The target is a RidA family protein from Pseudomonadota.

Target sequence: MLEAVRSVADYHTLDEAEVLIGYMDGAAGLTGARNMTRSYWHGWRNGAVDAGFVDPDEAQLELEIDFATLAEL

Starting binder sequence: MKELIEELLELIDDYIKSGGKVENARKAVAAFKKVRAFVLENFADEDNEIYKKLIELDKELAKPVLKGIGAMKEVIELMKKFAEEVKNS

Predicted structure:
């Protein structure tokens, strides 16, 4: 199973193009691909939340906290 | 192509007038995906102006969607700008 992105350090490893494609699929209500990459999954979850299909999960909230923590540095 | 762009703009307008309803967001994104697919299938040429605009749009879209949740309003605004530029070109 793919591990959720939980930190800014993980965030920098993602492929922007794959995140965007996932976001659009998630916001359009498409089910995720069985062999999707971590980048696609990251985007898919964000899009699904933004389009009201699912509630934010623990990893998404942790990432927000990590961004806020690093912004203080 | 004109029909796809006009459909996208109509759905974006519906989203804005609704005050950001998620159902309208879903439809606008689906319409954008059709436009994006059409451009990639028919205008994938580095010298094509519509293709170049799409590539720049993808770069701009990636920024908000990558950072986390809450990107939809910015995504819709970027899609609107692109669609208006294509319509007027």
């Amino acid at each position: 199973m793919l591990e959720a992105v939980r930190s800014v350090a993980d965030y920098h490893t993602l492929d922007e193009a794959e995140v965007l494609i996932g976001y659009m699929d998630g916001a359009a209500g498409l089910t995720g691909a069985r062999n999707m990459t971590r980048s696609y999954w990251h985007g898919w979850r964000n899009g699904a939340v933004d389009a009201g299909f699912v509630d934010p999960d623990e990893a998404q909230l942790e990432l927000e906290i990590d961004f806020a923590t690093l912004a203080e540095l | 192509m004109k029909e796809l762009i006009e459909e996208l703009l109509e759905l974006i307008d519906d989203y804005i007038k609704s005050g950001g309803k998620v159902e309208n967001a879903r439809k606008a994104v689906a319409a954008f995906k059709k436009v994006r697919a059409f451009v990639l299938e028919n205008f994938a040429d580095e010298d094509n102006e519509i293709y170049k605009k799409l590539i720049e749009l993808d770069k701009e879209l990636a920024k908000p969607v990558l950072k986390g949740i809450g990107a939809m309003k910015e995504v819709i605004e970027l899609m609107k700008k692109f669609a208006e530029e294509v319509k007027n070109s």

All structures and binding outcomes described here are computed predictions, not laboratory measurements.

The first mutant changes the binder at A25→G and A62→G, and predicted binding is flat. Position 25, in helix 2, has no consistent target contact either way. In helix 3, A62 rests against target E16, which glycine only grazes, and binder M72 also loses its packing with target Y23. The starting design remains the parent.

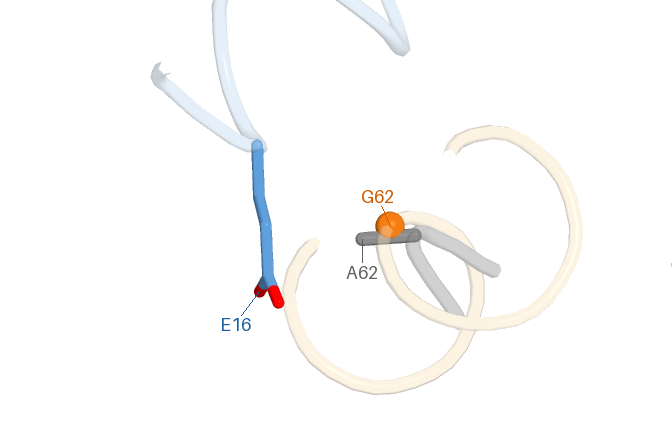
A62→G beside target E16, with the old side chain gray, the new one orange and target residues blue. Only one of the repeated predictions is pictured each time, with dashes for its possible hydrogen bonds; the text goes by what most predictions agree on, which may be fewer bonds.

For R36→K with V75→T, predicted binding is lower. In the parent, R36 in helix 2 lies against target M24, and V75 in helix 4 against target Y23. Lysine keeps the charge but loses the flat guanidinium group, while threonine puts a hydroxyl into a nonpolar contact. Either could matter, but the mutant has no reliable pose to inspect.

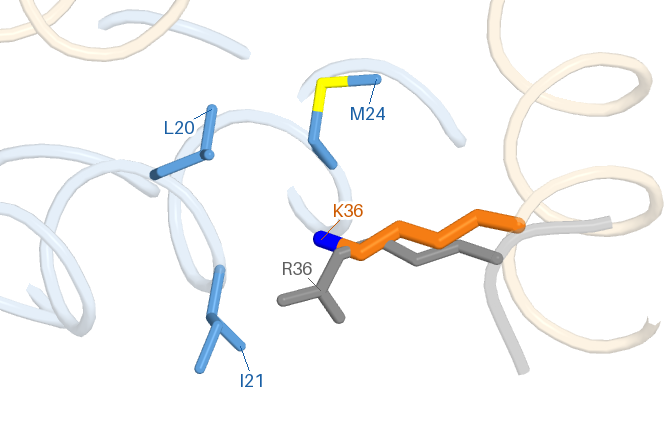
R36→K with target L20, I21 and M24.

In a word, the prediction for V22→G with I69→V is neutral. V22 in helix 2 contacts target A51 and G52, whereas glycine just brushes A51. Loop residue I69 touches target N46, V49, P56, Q60 and E64, and valine retains only V49 and Q60. The lost contacts appear dispensable here.

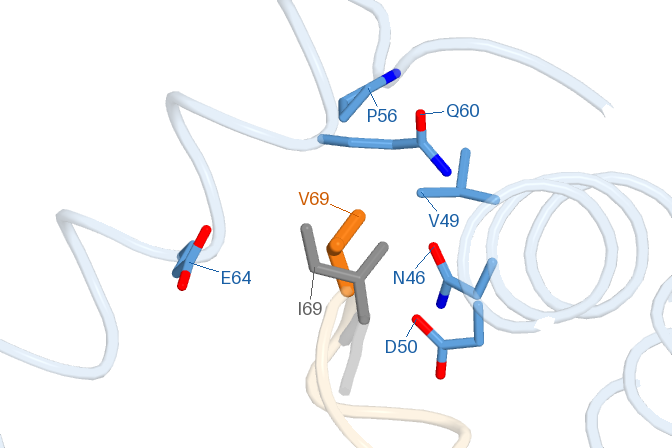
I69→V with target N46, V49, D50, P56, Q60 and E64.

Predicted affinity following R36→L with I69→V turns out far lower, and no dependable pose emerges. Because I69→V was tolerated in the previous mutant, suspicion falls on R36→L. Leucine is shorter than arginine and uncharged, and hydrophobicity alone may not suffice beside target M24.

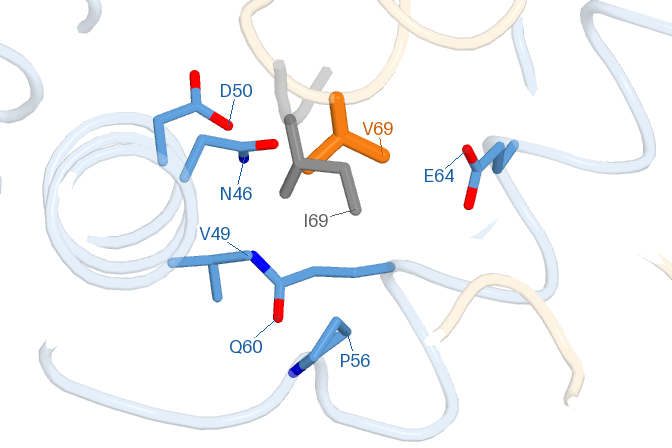
I69→V with target N46, V49, D50, P56, Q60 and E64.

For the I69→F mutant, the computed result is parity with the parent. Phenylalanine keeps isoleucine's contacts with target V49, P56, Q60 and E64, reaches L61, and trades packing against N46 for a backbone hydrogen bond. The site evidently has room for a ring, but the change is not kept.

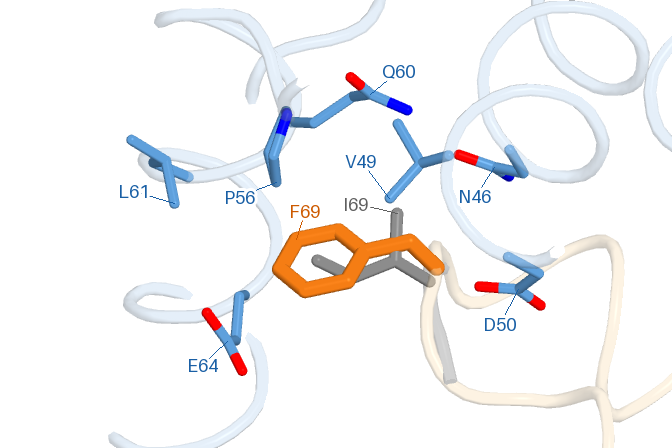
I69→F with target N46, V49, P56, Q60, L61 and E64.

The R26→P, K33→M mutant shows essentially unchanged binding in the model. Both changes lie in helix 2. Proline gives up arginine's hydrogen bond to the target A51 backbone and sits against A28, A51 and F53. Methionine keeps lysine's contact with target M24 but loses the salt bridge to D25. Binder L61 also replaces R36 against M24. Neither polar interaction seems essential.

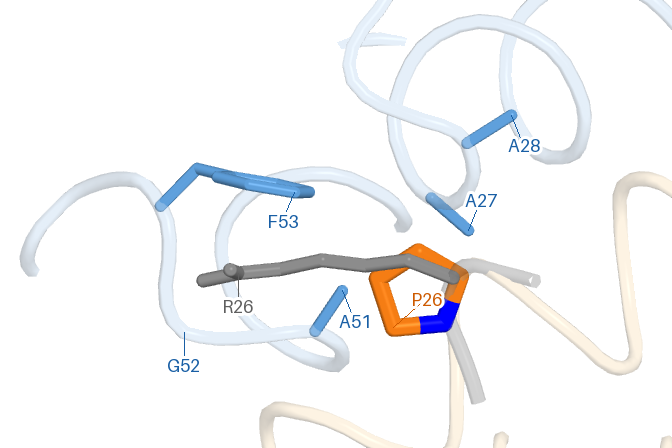
R26→P with target A27, A28, A51, G52 and F53.

With V29→W and F32→V, predicted binding is down, and the pose becomes uncertain. In the parent, these helix 2 residues both touch target M24, and V29 also meets A27. Tryptophan may crowd that surface, or valine may leave a gap where the phenyl ring was.

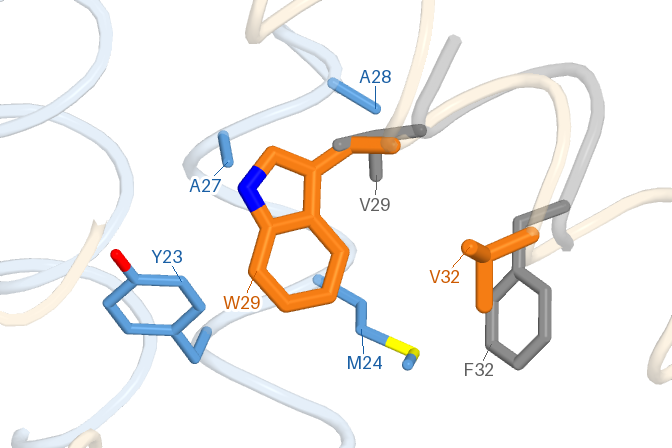
V29→W and F32→V with target Y23, M24, A27 and A28.

For M72→A, modelled binding is lower, with no trustworthy pose. M72 in helix 4 nestles against target Y23 and D50 and makes backbone hydrogen bonds to both. Alanine could in principle keep those bonds, so the long side chain probably helps seat this helix.

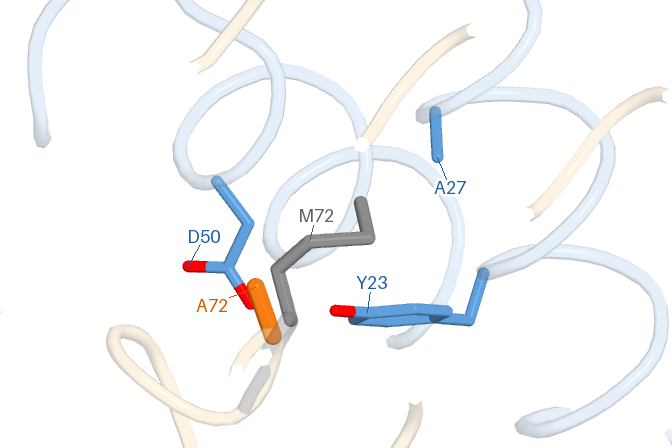
M72→A with target Y23, A27 and D50.

Summed up, the prediction for V29→W with D58→I is far worse. The binder cannot be placed with confidence. Parent D58 in helix 3 touches target L20, which might seem to favor isoleucine. Both tryptophan mutants lose ground, suggesting too little room near target M24 and A27, although neither isolates that change.

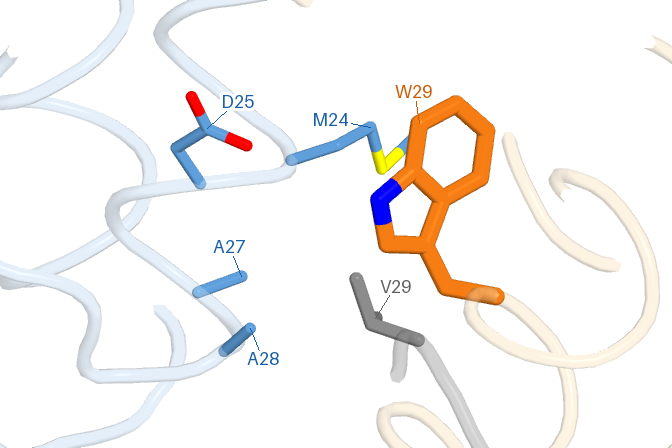
V29→W with target M24, D25, A27 and A28.

After R26→V with L66→A, computed affinity turns out higher. Valine lies against target A51 and F53, without arginine's hydrogen bond. In helix 3, alanine loses leucine's contact with target L14 but keeps Y11, V19 and the backbone hydrogen bond to H42. Elsewhere, the binder loses some contact with target G52 and Y23. Smaller side chains may settle more easily, but the contacts do not explain the gain or assign it to either change. This mutant becomes the parent.

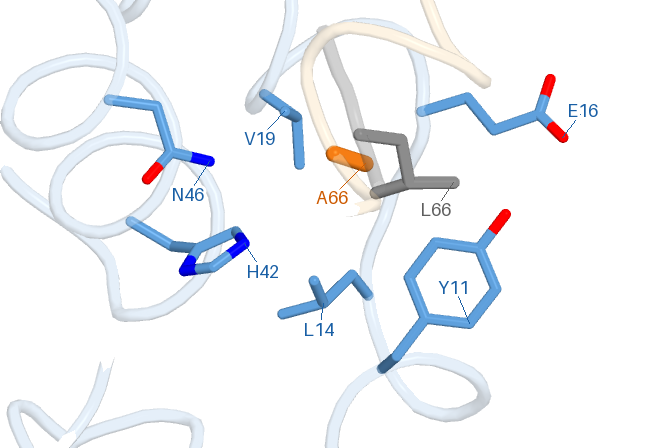
L66→A with target Y11, L14, E16, V19, H42 and N46.

For R36→V with A62→L, the predicted result is a large loss relative to the parent. Valine lacks arginine's steady contact with target M24, and leucine meets target L20 where alanine met E16. Binder V29 loses target M24 and A27, while binder V26 moves from F53 to M24. Helix 2 appears to sit less well, and either change could be responsible.

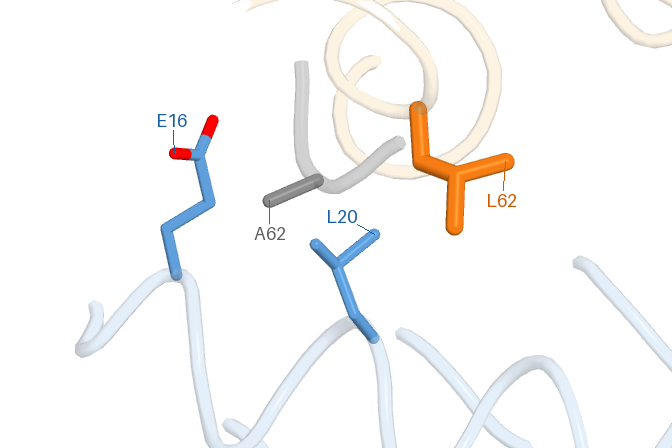
A62→L with target E16 and L20.

The V22→M, K67→W mutant shows poorer predicted binding. Methionine touches target A51 just as valine does. In helix 3, K67 lies against target Y11 and F67, whereas tryptophan keeps only F67, and binder I69 loses target N46. A flexible chain may fit these two aromatics better than a rigid ring, though V22→M could also contribute.

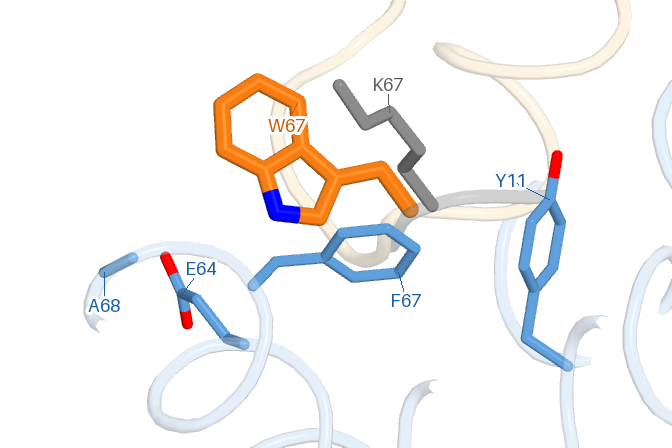
K67→W with target Y11, E64, F67 and A68.

With R36→N and K63→D, modelled binding is down. Aspartate in helix 3 forms a hydrogen bond to target Y11, which lysine only skims, but it also brings negative charge near target E16. Asparagine loses the contact with target M24. Every mutant replacing R36 fares worse, which implicates that change, although it always has a companion.

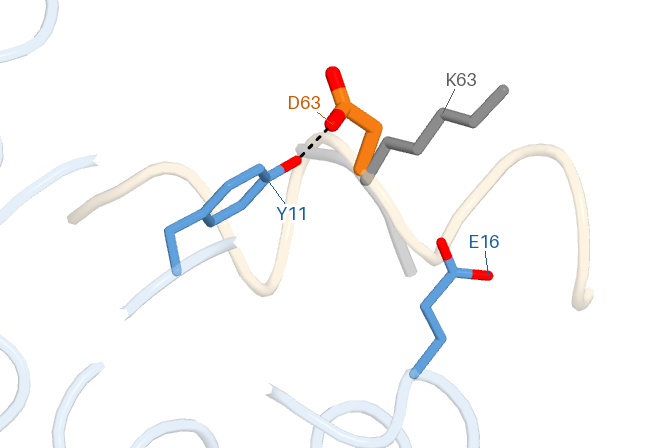
K63→D with target Y11 and E16.

For K59→P, predicted binding is far lower, and no convincing pose is found. K59 makes no persistent target contact, so the effect is probably structural. Proline lacks a backbone NH and may distort helix 3, which carries several contacting residues.

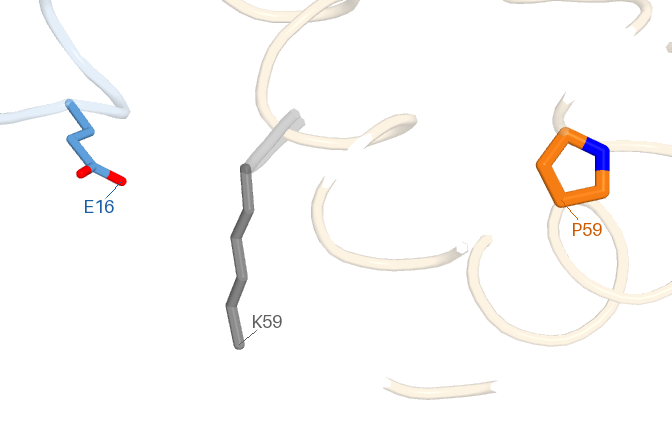
K59→P, laid onto the parent's pose, with target E16.

The one-word prediction for V22→K is better. Valine touches only target A51 in this parent, while lysine reaches both A51 and G52, and binder M72 gains packing against target Y23. No salt bridge appears. Since methionine is also long yet adds no contact, a charged tip may suit this edge, perhaps because the target is acidic. This mutant becomes the parent.

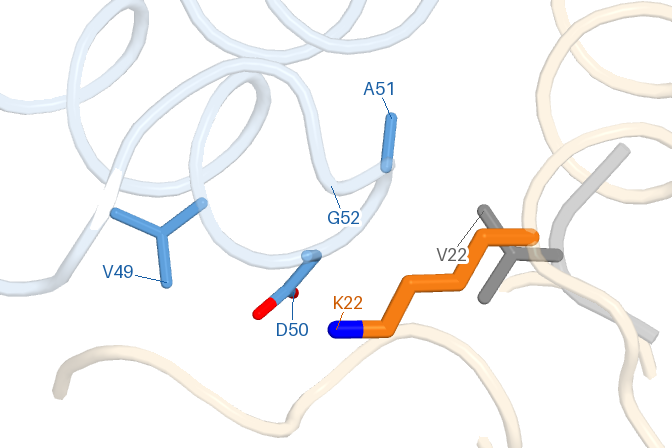
V22→K with target V49, D50, A51 and G52.

Following A66→I with I69→P, predicted affinity turns out far lower. The pose shifts: residue 66 leaves target Y11, V19 and H42 for the N46, V49, P56 and Q60 patch previously held by I69, and proline scarcely reaches target D50. Binder P64 takes over at Y11 and H42, while helix 2 loses contacts with target A27, A51 and F53. Branching at 66 or a stiffened loop may push the binder out of register.

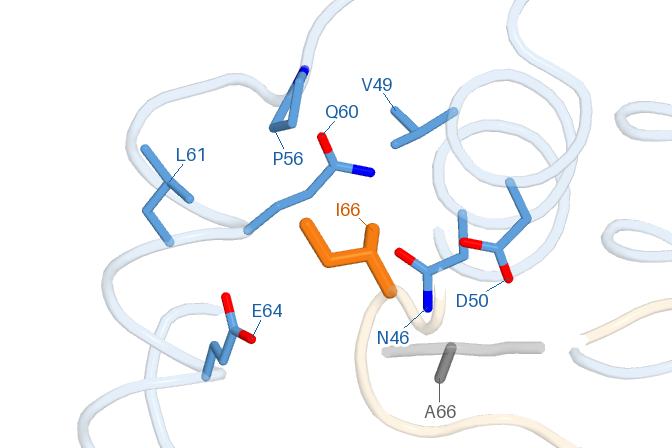
A66→I, with the parent laid onto the mutant's pose, and target N46, V49, P56 and Q60.

For F32→A with V65→M, the computed result is a loss relative to the parent. In helix 3, methionine preserves valine's contacts with target L20 and Y23 and the backbone hydrogen bond to N46. Alanine, however, hardly reaches target M24. Binder R36 also moves from M24 to L20, and I69 loses target N46. Reduced coverage of M24 is a plausible cause, consistent with the earlier F32→V mutant.

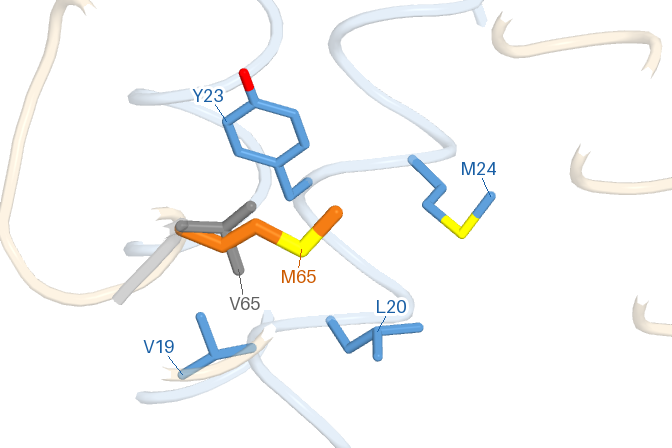
V65→M with target V19, L20, Y23 and M24.

The K33→M, I69→F mutant shows better predicted binding. Methionine keeps target M24 but gives up lysine's contact with A28 and salt bridge to D25. Phenylalanine retains target V49, P56 and Q60, adds L61, and replaces packing against N46 with a backbone hydrogen bond. Both changes appeared in neutral mutants of the starting design, so the gain may depend on their pairing or on the intervening changes. Both are kept.

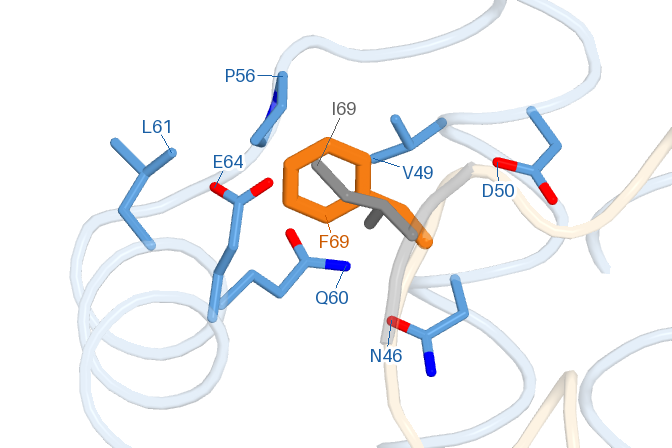
I69→F with target N46, V49, P56, Q60, L61 and E64.

The best design overall carries V22→K, R26→V, K33→M, L66→A and I69→F. Its modelled interface is confident, and it is predicted to bind far better than the start.

Final binder sequence: MKELIEELLELIDDYIKSGGKKENAVKAVAAFMKVRAFVLENFADEDNEIYKKLIELDKELAKPVAKGFGAMKEVIELMKKFAEEVKNS

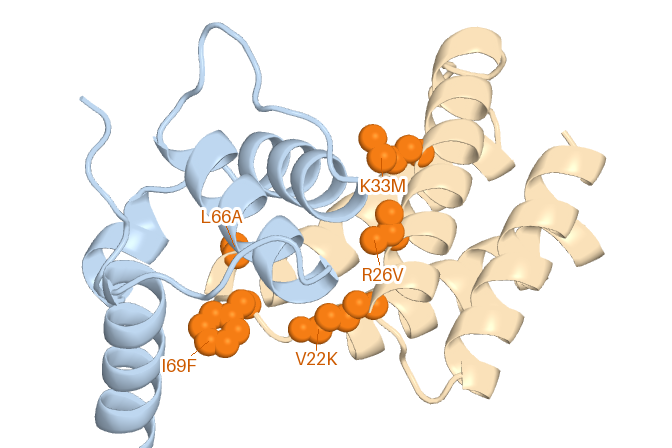
The final complex, with the target pale blue, the binder pale orange and side chains that differ from the start as orange spheres.

Against this target, the predictions favor close, mostly nonpolar coverage of L20, Y23 and M24. Around M24, the binder's helix 2 does best with a compact valine at 29, phenylalanine at 32, methionine at 33 and arginine at 36. Target L20 is met by binder D58, L61 and V65, and target Y23 by V65, V75 and the long side chain of M72.

Near target A51, G52 and F53, the predictions favor lysine at binder position 22 and accommodate valine at 26. Near target Y11, they favor a small residue at 66 and a flexible lysine at 67. Phenylalanine at 69 suits the target's V49, P56, Q60 and L61 patch, while backbone hydrogen bonds from binder residues 65, 66 and 69 to 72 secure target H42, N46 and D50.

The clearest changes to avoid are proline at binder position 59 and alanine at 72. Paired changes also argue against replacing R36, shrinking F32, enlarging V29 or A62, and combining isoleucine at 66 with proline at 69. The salt bridge to target D25 and the hydrogen bond to the A51 backbone appear expendable.